A glycine, the one residue with no side chain, lies in a helix at the heart of this site on the UPF0178 protein GXZ67_03800. Around it are alanines, a methionine and aromatic rings, with aspartates along the edges.

The target's sequence: MAGDEDNKPRILVDADGCPVVDAAISLAARHQLSCVLFCDTSHELEKIGAKTIVVDQGADSADFALANHIRHGDIVVTQDYGLAAMALAKKACVFNQDGRQYTADNIDMLLNVRYERSKQRRKTGRGSRIPKRTQEQDKSFYQSLHGHICQRDI

The starting design, a 69-residue minibinder that meets the target with its first and third helices: MDEEEEIMELLRAFKRIESAKSDEEFEREVEEMKEFFKELEEGGLSEEVRIVMRLFRRLLRRLKKLINQ

The two are predicted to dock like this:
Amino acid sequence: MAGDEDNKPRILVDADGCPVVDAAISLAARHQLSCVLFCDTSHELEKIGAKTIVVDQGADSADFALANHIRHGDIVVTQDYGLAAMALAKKACVFNQDGRQYTADNIDMLLNVRYERSKQRRKTGRGSRIPKRTQEQDKSFYQSLHGHICQRDI
Amino acid sequence: MDEEEEIMELLRAFKRIESAKSDEEFEREVEEMKEFFKELEEGGLSEEVRIVMRLFRRLLRRLKKLINQ
């Protein structure tokens, strides 16, 4: 009977507007894991070191394709709370673009900040400037996922 | 087959709630999701659907508290 070492998780990335695609690919290569990117046709993305699944923008979103690809233990990178909840239900490990891990215990608390920003935009009609992503956020994502992978018995 | 359709419909409904452009649209979409929850419970729940519904209920409760602040 084959051992657990042959069932390596993949890194599955919700790639539309994702600033950490290159970091995810680098981590996958470093740890000898597969990396799969999901995007719609308006954001077609081709990257060396990853397989890209492009979804027709009419019928289904890339989120649906990603959700249907998830296997137990996969690592999912997304900012979307609906997709994050579905990934948790499928026993995946879920991270946002800042390297924060979603869990069943914290997913609703993490909603707070994003909702307040969205509610502000709806009420005012003004686009508040989204804070520019910092080098510290990029490092935090990489370090968090790297630490997670190292702690697992992969 | 029906399980995957149920999960996809749950995700679609949640994304409509997230993209609501007015408080009226938000409340309408939340009520539609609650009605869908009742239909799913009547039909018997798989473990995966049950977990998704539990997590979505928590997210909806949090959203409702945030609206009332």

Every structure and every effect on binding described here comes from computation rather than experiment. Each round makes substitutions in the best design so far, and only improvements are carried forward.

What happens when the binder's Leu11 goes to Ile, Glu18 to Pro and Gln69 to Asn? Computed binding goes down sharply. Leu11, in the first helix, rested against the target's Phe64, Gly82 and Met86, but the variant cannot be placed reliably. Proline may disrupt that helix, though its effect is not isolated.

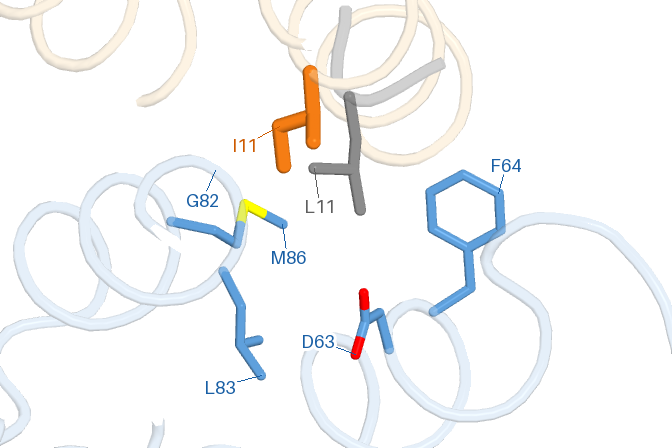
Leu11 to Ile, with the old side chain gray, the new one orange and target residues, including Phe64, Gly82 and Met86, blue. Dashes in these pictures mark polar contacts in a single prediction; some don't hold up in repeat predictions, and the text doesn't count them.

How about Glu48 to Ile, Arg58 to Asp and Leu63 to Pro, all in the third helix? They are predicted to destabilize the complex greatly. The binder shifts, and positions 48 and 58 lose their respective salt bridges to the target's Lys90 and Asp108. Neither Asp58 nor Pro63 keeps a steady contact.

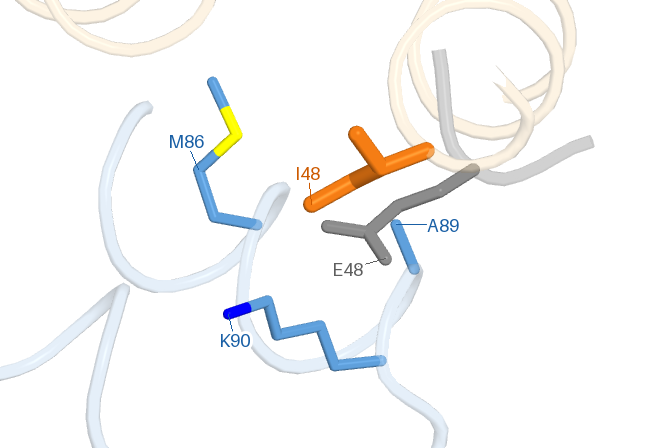
Glu48 to Ile beside the target's Ala89 and Lys90.

What comes of Arg12 to Phe, Ile51 to Leu and Ile67 to Met? This design is predicted to bind more weakly. Position 12, in the first helix, loses its salt bridge to the target's Asp60. In the third, Leu51 still meets target Ala89, but Met67 only grazes target Tyr115.

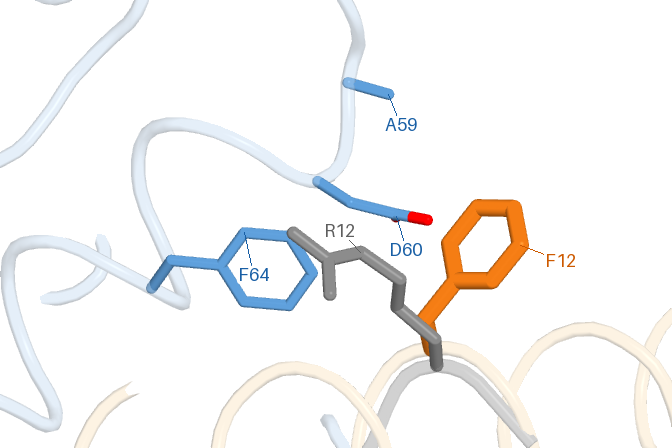
Arg12 to Phe near the target's Asp60 and Phe64.

What if Arg58 goes to Asp, Arg62 to Gln and Ile67 to Leu? Computed binding drops steeply, and no dependable arrangement emerges. Both arginines lay against the target's Asp108, so an acid at 58 plausibly swaps attraction for repulsion.

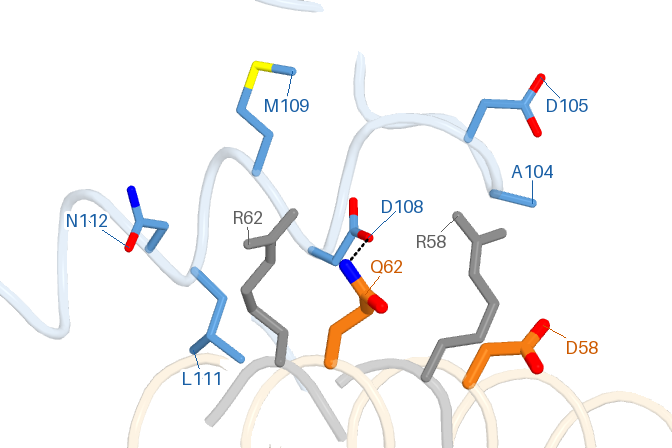
Arg62 to Gln and Arg58 to Asp around the target's Asp105, Asp108 and Leu111.

How do Arg12 to Asn, Leu55 to Phe and Leu66 to Gly fare? The variant is predicted to bind far more weakly, and its position is too uncertain to read contacts. A ring might crowd the spot where Leu55 met the target's Ala85, Leu88 and Ala104, while glycine removes a side chain that leaned on target Tyr115.

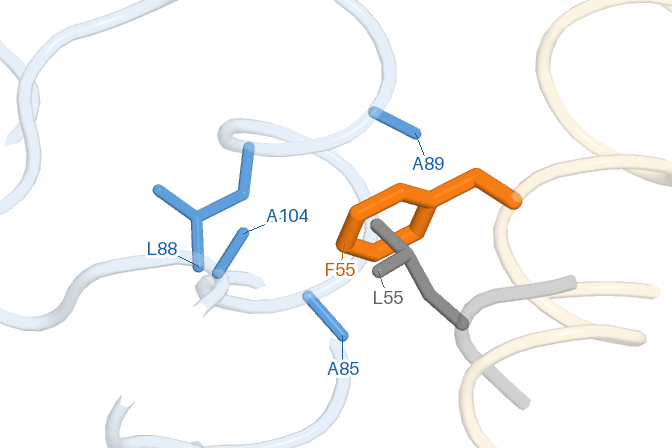
Leu55 to Phe among the target's Ala85, Leu88 and Ala104.

And Leu55 to Ile alone? Computed binding goes down. The side chain trades the target's Ala104 for Ile107, while binder Leu59 and Arg62 lose touch with target Tyr81 and Leu111. The two isomers are similarly greasy, so shape probably matters here.

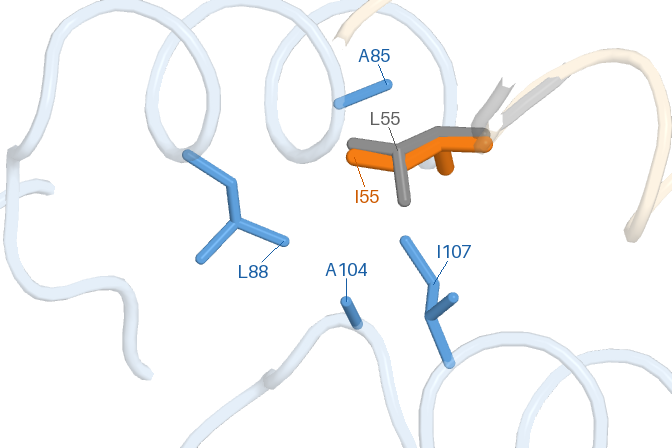
Leu55 to Ile with the target's Ala85, Leu88, Ala104 and Ile107.

What follows from Met8 to Arg, Phe14 to Tyr and Arg62 to Glu? Together they are predicted to stabilize the complex, and all three are kept. In the first helix, Arg8 still lies on the target's Phe64, and Tyr14 reaches target Tyr81 as well as Gly82. Glu62 sits close to the target's like-charged Asp108, so the gain may come despite it.

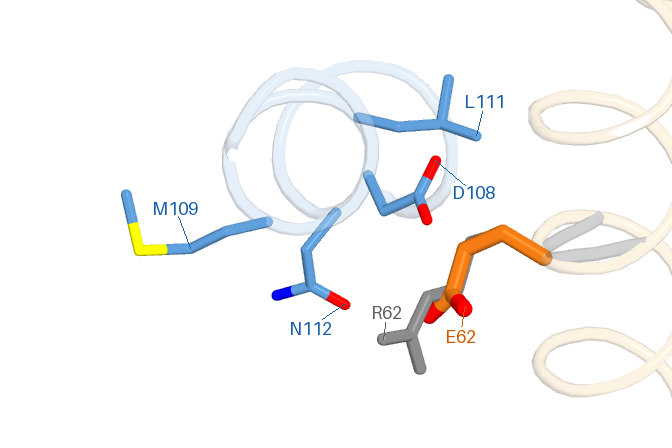
Arg62 to Glu near the target's Asp108 and Leu111.

What does Leu11 to Tyr do? The design is predicted to bind more tightly and becomes the best design so far. Tyrosine keeps contact with the target's Gly82 and Met86, extends to its Asp60, and hydrogen bonds to its Asp63 and Asp80. A longer side chain seems to suit this border between nonpolar and acidic surface.

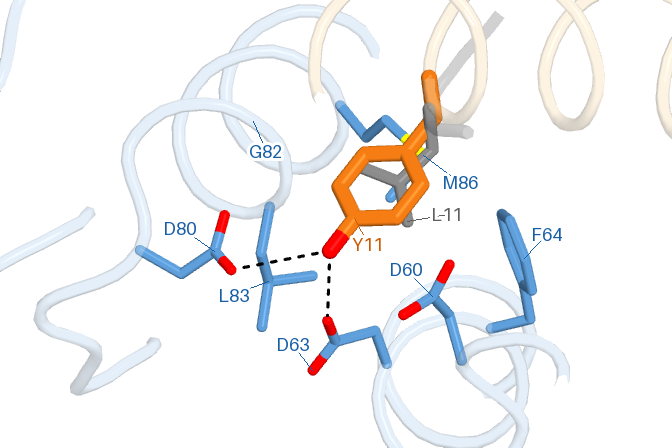
Leu11 to Tyr among the target's Asp63, Asp80, Gly82 and Met86.

How about Leu55 to Met with Arg58 to His? Computed binding falls a long way. Met55 keeps leucine's partners, but His58 loses the salt bridge to the target's Asp108 and the hydrogen bonds to the backbone of its Ala104 and Asp105. That makes the shorter, mostly neutral histidine the likelier cause.

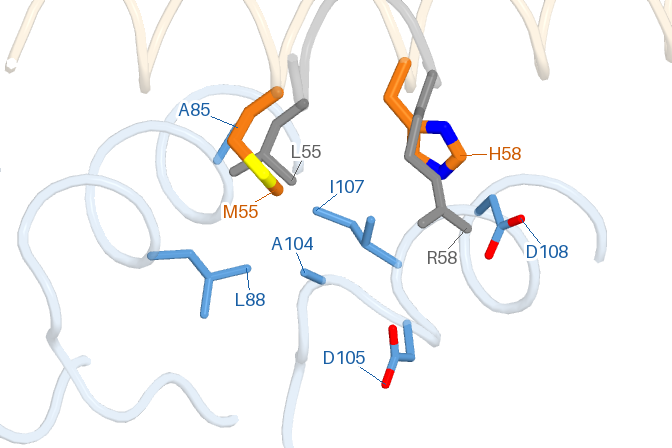
Leu55 to Met and Arg58 to His by the target's Leu88, Ala104, Asp105 and Asp108.

What if Arg8 goes to Leu, Arg58 to Tyr and Gln69 to Tyr? These substitutions are predicted to destabilize the complex severely, leaving no trustworthy structure. Arg8 touched the target's Phe64 and the terminal Gln69 hardly reached the target, so losing Arg58's bonds is a reasonable suspect.

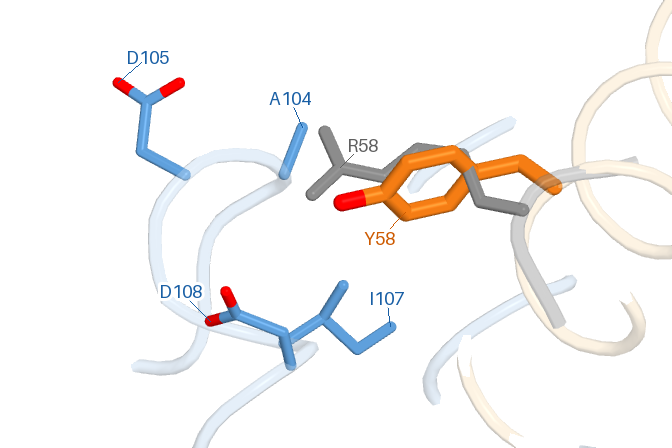
Arg58 to Tyr near the target's Ala104, Asp105 and Asp108.

Where do Tyr11 to Trp and Leu59 to Ala lead? Computed binding is about the same, and neither is kept. Trp11 gives up tyrosine's hydrogen bonds but lies against the target's Phe64 and Met86. In the third helix, Ala59 loses target Ile107 while still touching Tyr81 and Leu111.

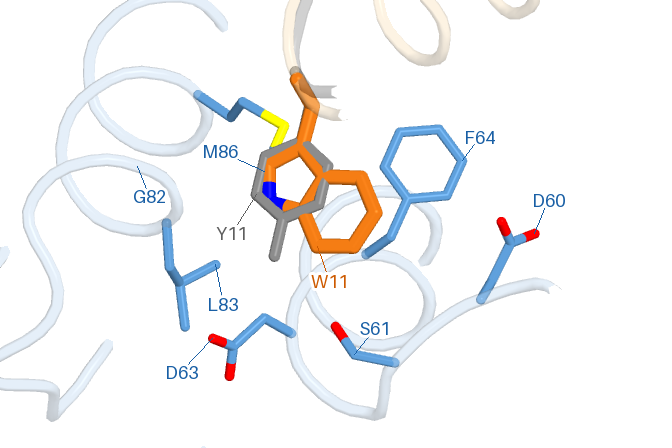
Tyr11 to Trp beside the target's Ser61, Phe64 and Met86.

What about Glu62 to Ala? The design is predicted to bind about as tightly as before. Alanine removes the like charge beside the target's Asp108, but also contact with its Leu111 and a hydrogen bond to its Asn112. These effects may cancel.

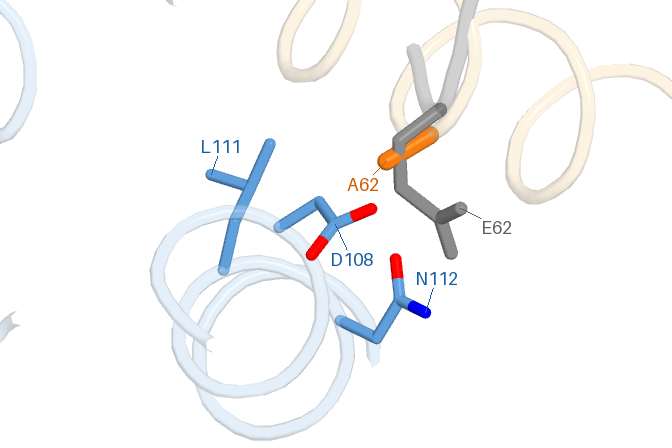
Glu62 to Ala with the target's Asp108, Leu111 and Asn112.

How do Val52 to Leu and Arg58 to Lys fare? Computed binding goes up, and both are carried forward. Leu52 settles against the target's Ala85 and Met86, which valine only brushed. Lys58 keeps the backbone hydrogen bonds and touches target Asp108, though without the salt bridge. Better filling at 52 is a plausible explanation, but neither substitution is tested alone.

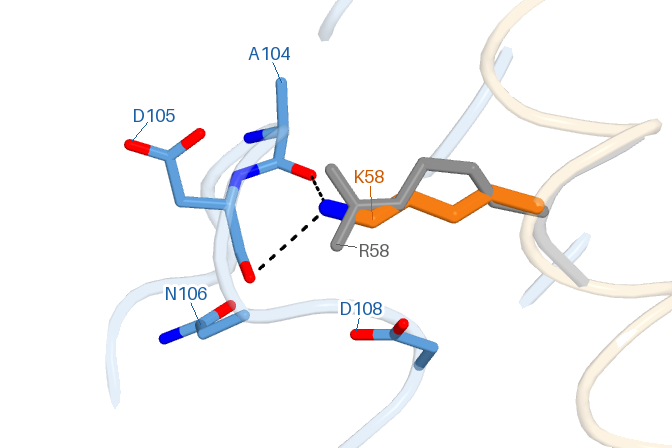
Arg58 to Lys by the target's Ala104, Asp105 and Asp108.

What comes of Tyr14 to Asp with Glu48 to Gln? The pair is predicted to destabilize the complex substantially. Asp14 finds a salt bridge to the target's Arg114, but the ring covering target Gly82 is gone, and neutral Gln48 loses the salt bridge to target Lys90. The new pairing apparently cannot repay the losses.

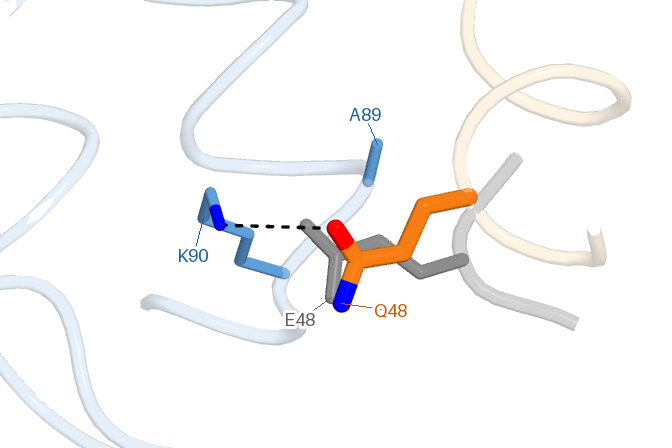
Glu48 to Gln beside the target's Ala89 and Lys90.

What happens with Gly43 to Ala, Phe56 to Met and Leu66 to Ile? Computed binding hardly moves, so the best design so far stands. Position 43, in the second helix, has no lasting target contact either way. Met56 lets go of the target's Gly82 and Ala85, perhaps offset by Ile66 reaching target Glu116 and its neighbors meeting target Tyr115.

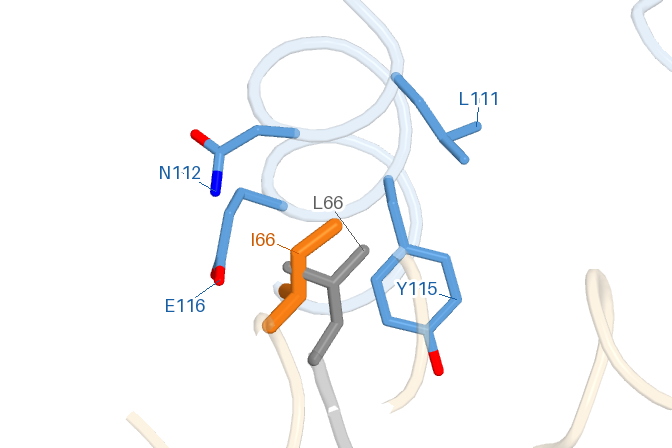
Leu66 to Ile near the target's Asn112, Tyr115 and Glu116.

And Glu4 to Met with Phe56 to Tyr? Predicted stability is essentially unchanged, and neither is adopted. Early in the first helix, position 4 exchanges a hydrogen bond to the target's Asn68 for contact with its Phe64. Tyr56 keeps the ring's contacts and adds a hydrogen bond to the backbone of target Gly82, with no net gain for the pair.

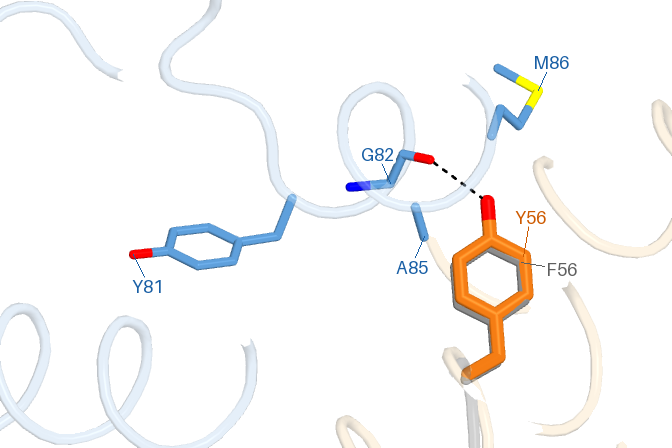
Phe56 to Tyr by the target's Gly82 and Ala85.

What do Glu4 to Ala and Tyr11 to Phe do? This variant is predicted to bind about equally well and is set aside. Hydrogen bonds to the target's Asn68 and Asp63 vanish, while Phe11 retains most of the packing and binder Arg8 pairs with target Asp60. Tyrosine's hydroxyl therefore looks dispensable.

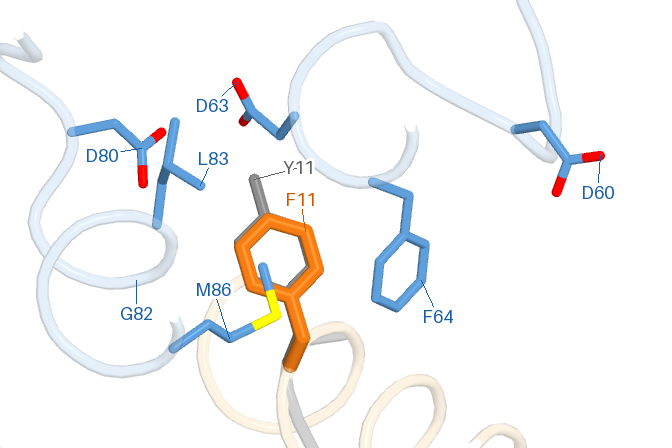
Tyr11 to Phe among the target's Asp63, Phe64, Gly82 and Met86.

What if Tyr11 goes to Lys and Leu59 to Arg? Computed binding stays roughly level, and the pair is not kept. Lys11 lays its chain along the target's Phe64, Gly82 and Met86 and forms salt bridges with target Asp60, Asp63 and Asp80. Arg59 trades the target's Ile107 and Leu111 for polar bonds to its Asp108 and Asn112. The cost of stripping water from these charges may absorb the benefit.

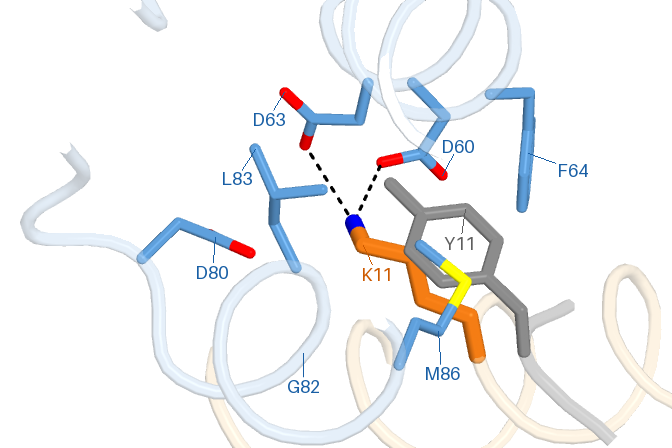
Tyr11 to Lys with the target's Asp60, Asp63 and Asp80.

The best design overall carries Met8 to Arg, Leu11 to Tyr, Phe14 to Tyr, Val52 to Leu, Arg58 to Lys and Arg62 to Glu, and is predicted to bind far more tightly than the start.

Its sequence: MDEEEEIRELYRAYKRIESAKSDEEFEREVEEMKEFFKELEEGGLSEEVRILMRLFRKLLRELKKLINQ

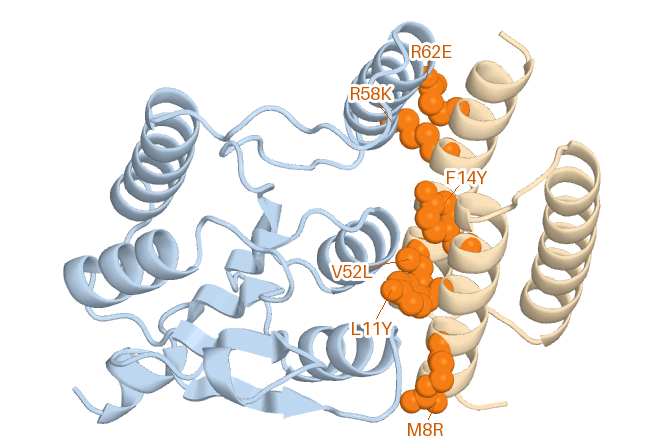
The whole final complex, with the target pale blue, the binder pale orange and side chains that differ from the start as orange spheres.

For this target, the predictions favor a nonpolar center over its Gly82, Ala85 and Met86. On the binder's first helix, that means an aromatic ring at 14 and a long side chain at 11, where tyrosine beats leucine, and Phe, Trp and Lys each hold level alongside another substitution. On the third helix, they favor leucine at 52 and 55, flanked by Glu48 facing the target's Lys90 and by Lys or Arg at 58, reaching the backbone of target Ala104 and Asp105.

Binder positions 4, 56, 59 and 62 appear more forgiving. The predictions argue against isoleucine at 55 and, less certainly because these came in combinations, against prolines in the contacting helices, an acid at 14, and giving up the negative charge at 48 or the positive charge at 58.